User: The target is a winged helix-turn-helix domain-containing protein from Gammaproteobacteria: MTEPLPTSAKAQRERLFAYLLAHHQINTADCRSKLDILHPPARVLELRRQGHRIYTHWETIDTGKAKHRIGRYVLFSEGGE

The starting binder is an antibody Fv: VH: QVQLVQSGAEVKKPGSSVKVSCKASGGTSKYSFVSWVRQAPGQGLEWMGWIFSRFGYTNYAQKFQGRVIITADESSNTAYMELNSLKSEDTAVYYCAKLTFYTTRIGGGLKSRFDEIWGQGTMVTVSS VL: DIVLTQTPLSLPVSLGDQASISCRSSQSLLGSNGINLLHWYLQKPGQSPKLLIYKVSNRASGVPDRFSGSGSGTDFTLKISRVEAEDLGVYFCSQLDYLLIVTFGAGTKLELK

Predicted starting complex, target first:
């Protein structure tokens, strides 16, 4: 049985943060399909403002019909700070 | 070296509440969370919930939703688990565990790892 | 919720034996990035659980190389190449989903014959 995911910005940020922590990265397509986040860049910006070190890497996805450029977000949790 | 020290054993009556503390000594990574897990005598492990103390994000197991409250005091590096409306089947050892996730860039790739440290456990006995 | 089924529930061994413990998930744990968040713990009598293996095959700090983990998707295995007395206790598998919701297997007691 599948319950709908909460839609608030706070709930979306919490899902995105948990995913990034566990998997260290996610692209925008997965943000939409796995986490039900319609506007991933807005959520990422909000997480950055909270002090999270999230880097955007651009990648090309070949769907078989076309190539698309999408963002991939990476959370860094240690390093030279 | 992080250590987790939990509050002492408690004996409670049915219908009451218990609040167990979990104090971390050392280590304050912002990418860590405290998870609470219980173990009834002779039984397996049962996850209750977690908190990211820096940000106040919580998540609770469905079984405990509405009865458990997990909080944290970042200034004292202490997390708390409160379980309300206690029943005899809540008799268990209650553990806190601190999980810390690490992701960094090494050379041309990403490296990830995590550490997990457990507290010593707190026995909570619920009897009439 | 994801259910983890461990087999066997009890595993009697002699010291020096190879031991193998299975954990099967009711749903695939494989993420789109190839990661399975499947972990193994040892709980010795009277002690807290301790992490042994994280993400299927990575040994935690201080864990001897006689412990190894393998598997993907729904089927996972912990192996001990030569059992020592300090390895006795109850082994649990666990998983974290993409929201960090946690489940545990029922445990496998590794004990002397």
């Amino acid at each position: 049985m599948t319950e709908p995911l909460p839609t608030s910005a706070k709930a979306q940020r919490e899902r995105l943060f948990a995913y990034l922590l566990a998997h260290h990265q996610i692209n925008t397509a997965d943000c939409r399909s796995k986490l039900d986040i319609l506007h991933p860049p807005a959520r990422v910006l909000e997480l950055r403002r909270q002090g999270h070190r999230i880097y955007t890497h651009w990648e090309t996805i070949d769907t078989g019909k076309a190539k698309h450029r999408i963002g991939r977000y990476v959370l860094f949790s240690e390093g030279g700070e | 070296q992080v250590q987790l020290v939990q509050s002492g054993a408690e004996v409670k009556k049915p219908g009451s509440s218990v609040k167990v503390s979990c104090k971390a000594s050392g280590g304050t990574s912002k990418y860590s969370f405290v998870s609470w897990v219980r173990q009834a005598p002779g039984q397996g492990l049962e996850w209750m919930g977690w908190i990211f103390s820096r940000f106040g994000y919580t998540n609770y197991a469905q079984k405990f939703q509405g009865r458990v409250i997990i909080t944290a005091d970042e200034s004292s590096n202490t997390a708390y688990m409160e379980l309300n409306s206690l029943k005899s089947e809540d008799t268990a050892v209650y553990y806190c565990a601190k999980l810390t996730f690490y992701t960094t860039r090494i050379g041309g790739g990403l490296k990830s790892r995590f550490d997990e440290i457990w507290g010593q456990g707190t026995m909570v006995t619920v009897s009439s | 919720d994801i259910v983890l089924t461990q087999t066997p529930l009890s595993l009697p061994v002699s010291l020096g034996d190879q031991a193998s413990i299975s954990c099967r998930s009711s749903q695939s744990l494989l993420g789109s990035n190839g990661i399975n968040l499947l972990h193994w713990y040892l709980q010795k009598p009277g002690q807290s659980p301790k992490l042994l293996i994280y993400k299927v095959s990575n040994r935690a700090s201080g864990v001897p190389d006689r412990f190894s983990g393998s598997g993907s998707g729904t089927d996972f295995t912990l192996k001990i190449s030569r059992v020592e007395a300090e390895d006795l206790g109850v082994y649990f598998c666990s998983q974290l989903d993409y929201l960090l919701i946690v489940t545990f297997g029922a445990g496998t007691k590794l004990e002397l014959k």

Where do they meet?

Advisor: The structures and binding effects are all predictions and may be mistaken. H: and L: mark the heavy and light chains, each numbered sequentially; target residues have no prefix.

The antibody covers a helix bearing F17, A18, L21 and A22. H:Y31 lies between this helix and H52, while the third heavy-chain loop runs along F76 and S77. The light chain meets Y19, H23 and D30. Each step builds on the best design so far, the parent sequence.

User: Is the variant with H:S112E, H:R113E and L:L37P a poorer binder than the start?

Advisor: Yes, it is predicted to be poorer, and it has no reliable placement. H:S112 only grazes H24 and H:R113 makes no lasting contact, but L:L37 rests against A22 and H23. Proline may distort that light-chain loop, or the added negative charge may be unfavorable.

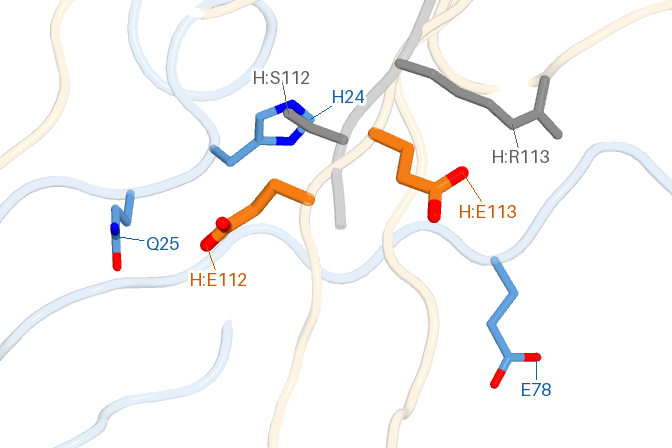
H:S112E and H:R113E near H24, Q25 and E78, with old side chains gray, new ones orange and target residues blue. These views use one predicted model apiece and draw its polar contacts as dashes; a bond that most other predictions lack is treated as absent in the text.

User: Is H:Y31L with H:F55Y worth pursuing?

Advisor: No, predicted binding is far worse. H:Y31 touches F17, L21, H52, L75 and S77, and hydrogen-bonds to H52 and the R53 backbone. Leucine's side chain cannot form those bonds. H:F55, also against H52, gains a hydroxyl. The new contacts are uncertain, and either substitution could contribute.

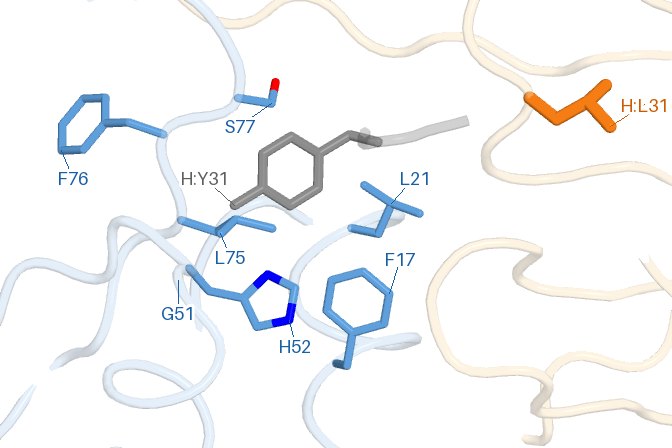
H:Y31L overlaid on the parent's pose, among F17, L21, H52 and S77.

User: Would adopting H:F33Y and L:L37F improve our hit?

Advisor: No, it is a predicted setback, with no clear binding position. H:F33 only brushes L21, while L:L37 sits against A22 and H23. Both side chains grow, so they may crowd the helix.

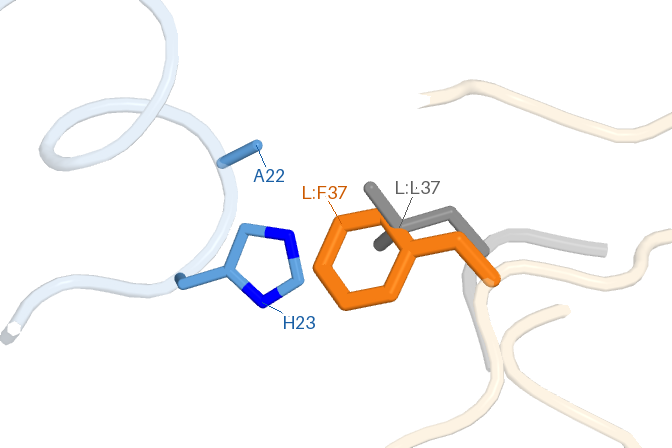
L:L37F beside A22 and H23.

User: Do H:F101S, L:S32A and L:Y98R make a poorer binder?

Advisor: Yes, a far poorer one in the prediction. In the parent sequence, H:F101 covers L21 and A22, L:S32 hydrogen-bonds to D30, and L:Y98 lies against Y19 and L35. The variant cannot be placed confidently, but removing two rings and the serine hydroxyl could weaken all these patches.

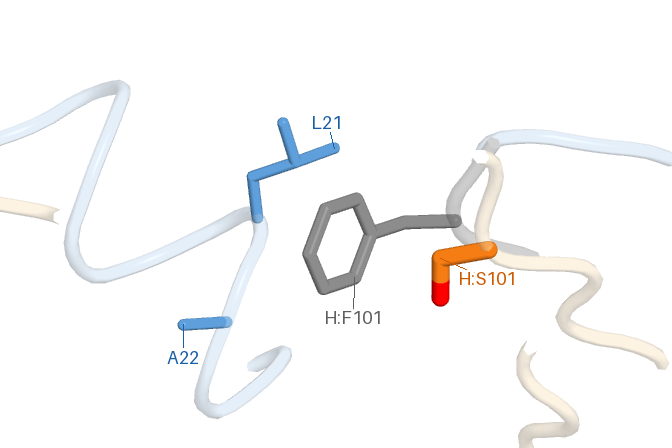
H:F101S overlaid on the parent's pose, beside L21 and A22.

User: Is H:Y31M with L:I35H worth following up?

Advisor: No, it is expected to bind far worse, and its position is unresolved. L:I35 only skims H23 and H24, so I suspect H:Y31M more. Methionine is hydrophobic but lacks the ring and hydroxyl that tyrosine presents near F17 and H52.

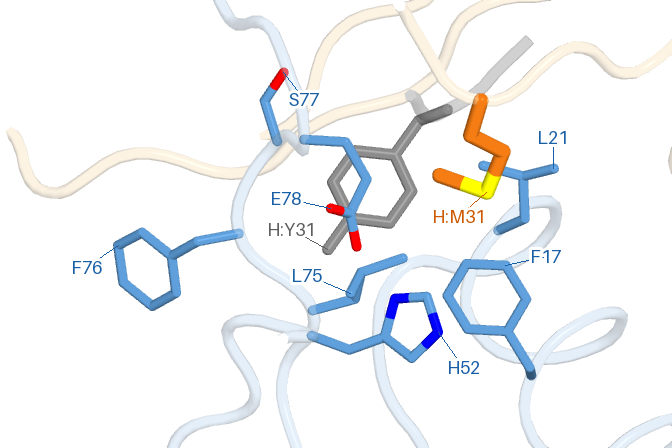
H:Y31M among F17, L21, H52 and S77.

User: Would switching to H:Y31R, H:F101M and L:L37F improve our hit?

Advisor: No, it is a large computed setback. All three original residues touch the stretch from L21 to H23, and arginine would bring charge to a largely hydrophobic patch. Without a dependable structure for the variant, that explanation is tentative.

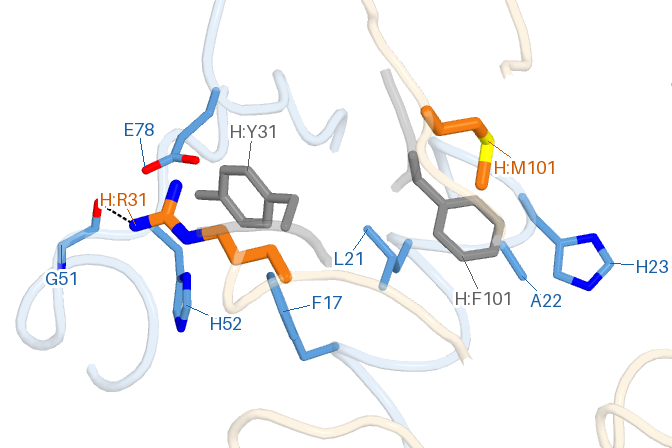
H:Y31R and H:F101M near F17, L21, A22 and H52.

User: Is H:F55I with H:F101K a poorer binder than the parent sequence?

Advisor: Yes, it is modelled as far poorer, with no settled orientation. The rings against H52 and against L21 and A22 both go. Burying lysine's charge beside those last two nonpolar residues would probably be costly.

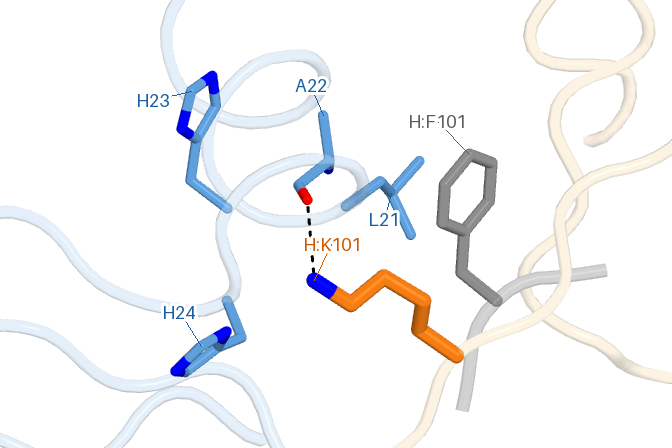
H:F101K beside L21, A22, H23 and H24.

User: Is the combination of H:K30L, H:Y31R and L:S32E worth pursuing?

Advisor: No, its predicted binding is far worse, and its contacts are unclear. Leucine cannot replace the hydrogen bond from H:K30 to the G51 backbone, and the H:Y31 ring is gone again. Glutamate might also repel D30, the partner of L:S32.

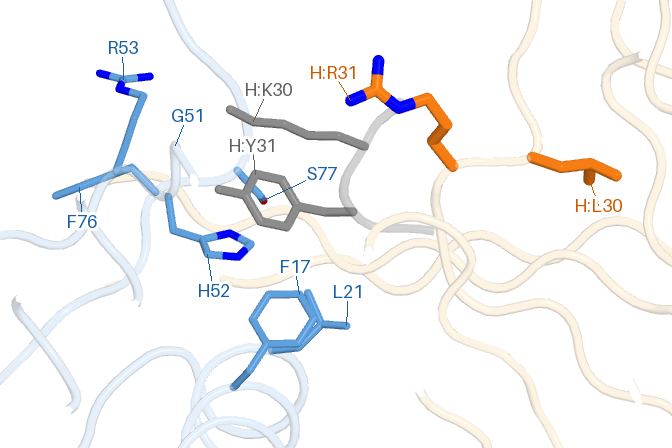
H:Y31R and H:K30L overlaid on the parent's pose, near F17, G51, H52 and R53.

User: Would taking H:F52L and L:I35L improve our hit?

Advisor: Yes, it is a predicted improvement and becomes the parent sequence. H:L52 keeps the contacts with F17 and L21, while L:L35 settles against H23 and H24, which isoleucine only skims. H:F33 and H:Y57 now reach A18, and L:Y98 reaches K34. In exchange, H:Y31 loses L75, and H:Y57 loses F17 and its hydrogen bond to Q50. The leucines may let the helix seat better, though their effects cannot be separated.

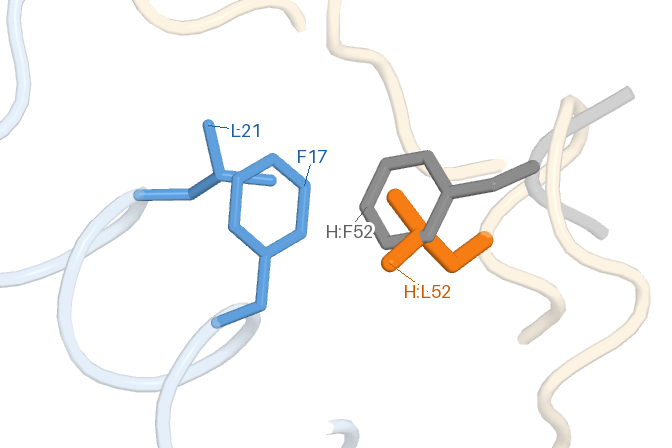
H:F52L beside F17 and L21.

User: Do H:Y31I and H:I106A give a poorer binder than this new parent sequence?

Advisor: Yes, far poorer by prediction, with no trustworthy placement. H:I106 has no stable target contact, so the likelier cause is losing the tyrosine's fit against F17, L21, H52 and S77, along with its hydrogen bond to H52.

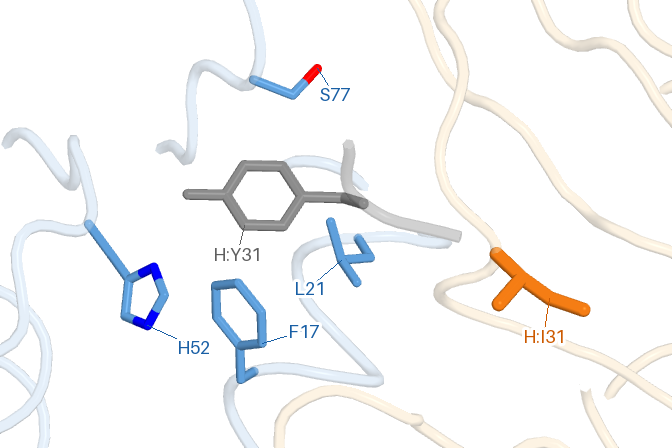
H:Y31I overlaid on the parent's pose, among F17, L21, H52 and S77.

User: Is the variant with H:Y57H, L:S32K and L:L100F worth keeping?

Advisor: No, it is computed to bind worse. H:H57 gives up the tyrosine's contacts with E14 and A18. L:K32 trades the hydrogen bond to D30 for contact with L5 and K34, and L:F100 keeps A18 but touches L21 instead of A22. The antibody shifts: L:L35 gains A18 and Y19, but H:F33, H:L52 and H:F55 each lose some hold on the helix, which may outweigh the gains.

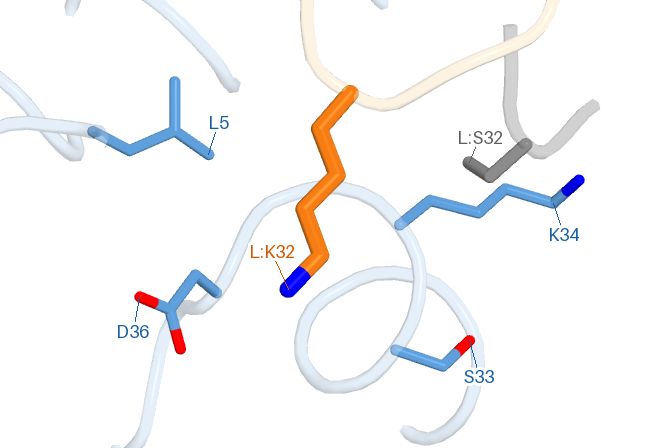
L:S32K near L5, S33, K34 and D36, with the parent overlaid on the variant's pose.

User: Would moving to H:F55N, L:N33R and L:L99F improve our hit?

Advisor: No, the prediction is a large setback, with the arrangement left uncertain. H:F55 lies against F17 and H52, which a small, polar asparagine would probably cover poorly. L:N33, near H23 and Q25, and L:L99, against L5, both gain bulk that may not fit.

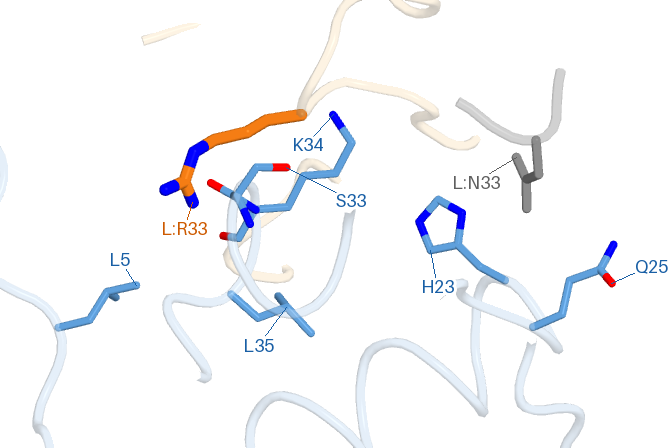
L:N33R overlaid on the parent's pose, near H23, Q25 and K34.

User: Is H:L52Y with H:T104S a poorer binder?

Advisor: Yes, it is predicted to be far poorer. H:Y52 keeps F17 but loses L21. H:Y31 also stops packing against H52 and L:L100 leaves A22, although H:F55 gains Q50. Threonine and serine at H:104 both just graze F76, so the bulkier, more polar tyrosine seems the likelier cause.

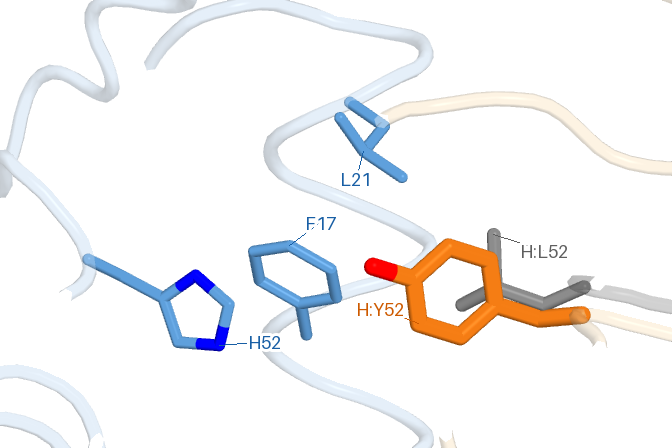
H:L52Y near F17, L21 and H52.

User: Are H:G107R, L:Y98E and L:L100I together worth pursuing?

Advisor: Yes, predicted binding is better, and all three join the parent sequence. L:E98 keeps the contacts with Y19 and K34 and adds a salt bridge to the positively charged K34. L:I100 touches A18 and A22 as leucine does, and H:107 has no steady contact before or after. The salt bridge is a plausible reason, but this step does not isolate it.

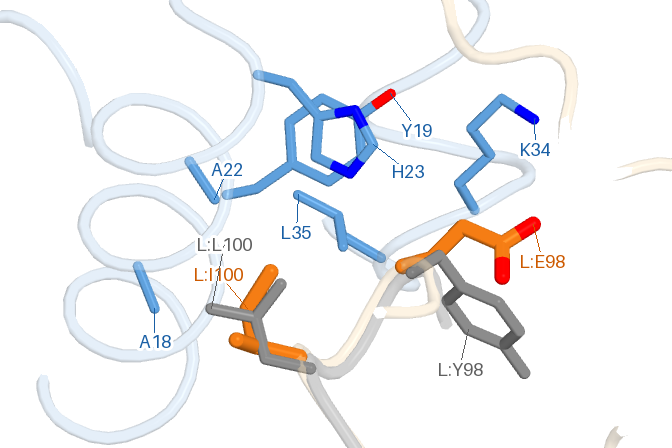
L:Y98E and L:L100I near A18, Y19, A22 and K34.

User: Would adding H:Y31I, L:N33D and L:L35S improve our hit?

Advisor: No, it is a large predicted setback, without a reliable bound structure. Isoleucine cannot supply the tyrosine's hydrogen bond to H52. Changing L:N33, against Q25, and L:L35, now only brushing H23 and H24, may add to the loss.

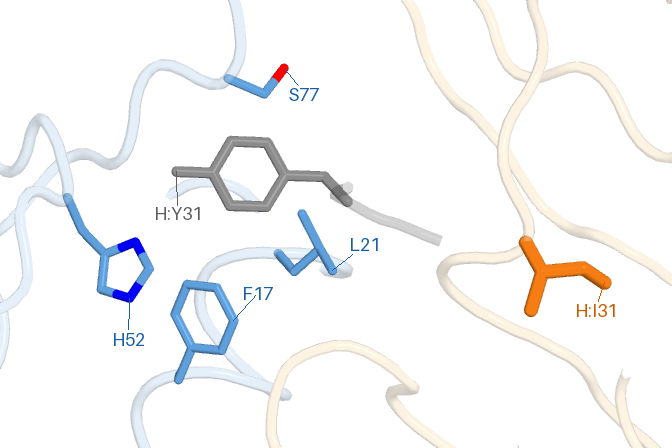
H:Y31I superimposed on the parent's pose, beside F17, L21, H52 and S77.

User: Is H:Y31A with H:R105L a poorer binder?

Advisor: Yes, far poorer as modelled. H:A31 reaches only F17, losing L21, H52 and S77. H:L105 keeps F76 but loses the longer arginine's contact with Y55. Some contacts appear elsewhere, yet the H:F101 backbone bond to S77 goes and H:Y102 leaves E78, suggesting a looser grip on that target loop.

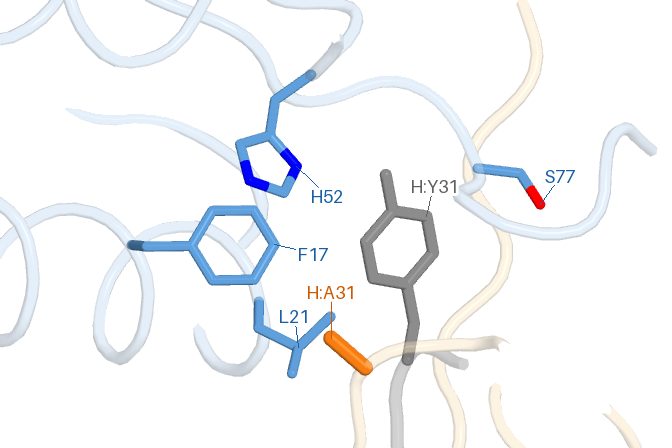
H:Y31A among F17, L21, H52 and S77.

User: Is H:F101P with H:T104S worth following up?

Advisor: Yes, it is expected to bind better and becomes the parent sequence. H:P101 keeps L21 but gives up A22 and the backbone bond to S77. H:F33 and H:F114 now reach A22, and H:T103 shifts its packing from H24 to L75. H:S104, like the threonine, only grazes the target. Compact, rigid proline may shape the loop and let its neighbors close in, though serine could contribute.

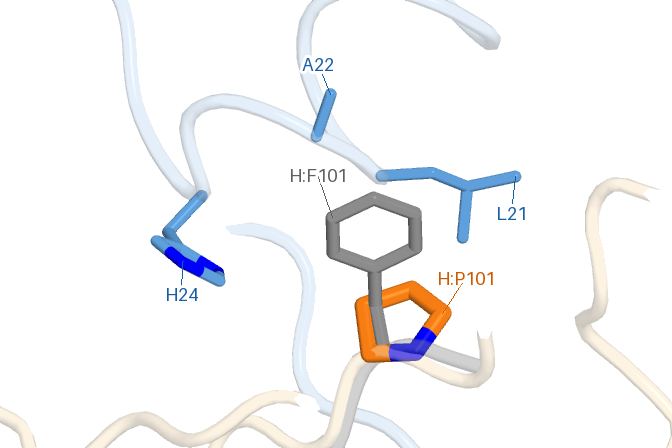
H:F101P beside L21, A22 and H24.

User: Would swapping the parent sequence for its H:P101F, H:R105L variant improve our hit?

Advisor: No, it is a computed setback. Phenylalanine regains A22 and the S77 backbone bond, but H:F33 loses A22 and H:F114 loses A22 and H24. This fits the idea that proline makes room for its neighbors. However, H:L105 again loses Y55, so the cause may be shared.

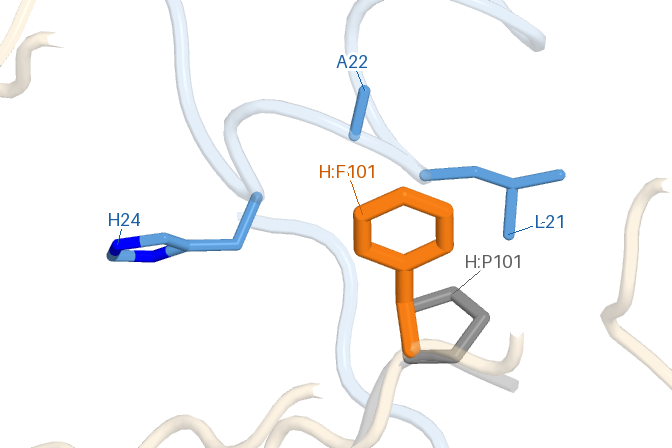
H:P101F beside L21, A22 and H24.

User: Which design is best overall?

Advisor: The one carrying H:F52L, H:F101P, H:T104S, H:G107R, L:I35L, L:Y98E and L:L100I. It is predicted to bind far better than the start, with a confidently modelled interface.

Its sequence is: VH: QVQLVQSGAEVKKPGSSVKVSCKASGGTSKYSFVSWVRQAPGQGLEWMGWILSRFGYTNYAQKFQGRVIITADESSNTAYMELNSLKSEDTAVYYCAKLTPYTSRIRGGLKSRFDEIWGQGTMVTVSS VL: DIVLTQTPLSLPVSLGDQASISCRSSQSLLGSNGLNLLHWYLQKPGQSPKLLIYKVSNRASGVPDRFSGSGSGTDFTLKISRVEAEDLGVYFCSQLDELIIVTFGAGTKLELK

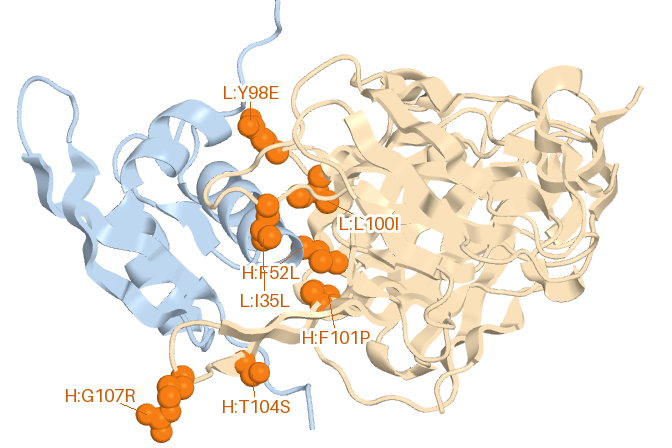
The final complex, with the target pale blue, the binder pale orange and side chains that differ from the start as orange spheres.

User: What does this target want from a binder?

Advisor: The predictions favor closely fitted hydrophobic cover over F17, A18, L21 and A22. Tyrosine at H:31 has the most consistent support, combining a broad ring with a hydrogen bond to H52. Around it, they favor leucine at H:52 and L:37, aromatic rings at H:33, H:55 and H:57, a branched aliphatic residue at L:100, and proline at H:101 alongside serine at H:104.

At the edges, they favor matched polar partners: L:S32 for D30, L:E98 for K34, and the H:T103 backbone for S77. The long H:R105 side chain spans Y55 and F76.

They argue against replacing H:Y31, putting charge against the hydrophobic patch, or adding aromatic bulk at H:52, L:37 or L:100. Because every step combines substitutions, each preference at a single position remains an inference.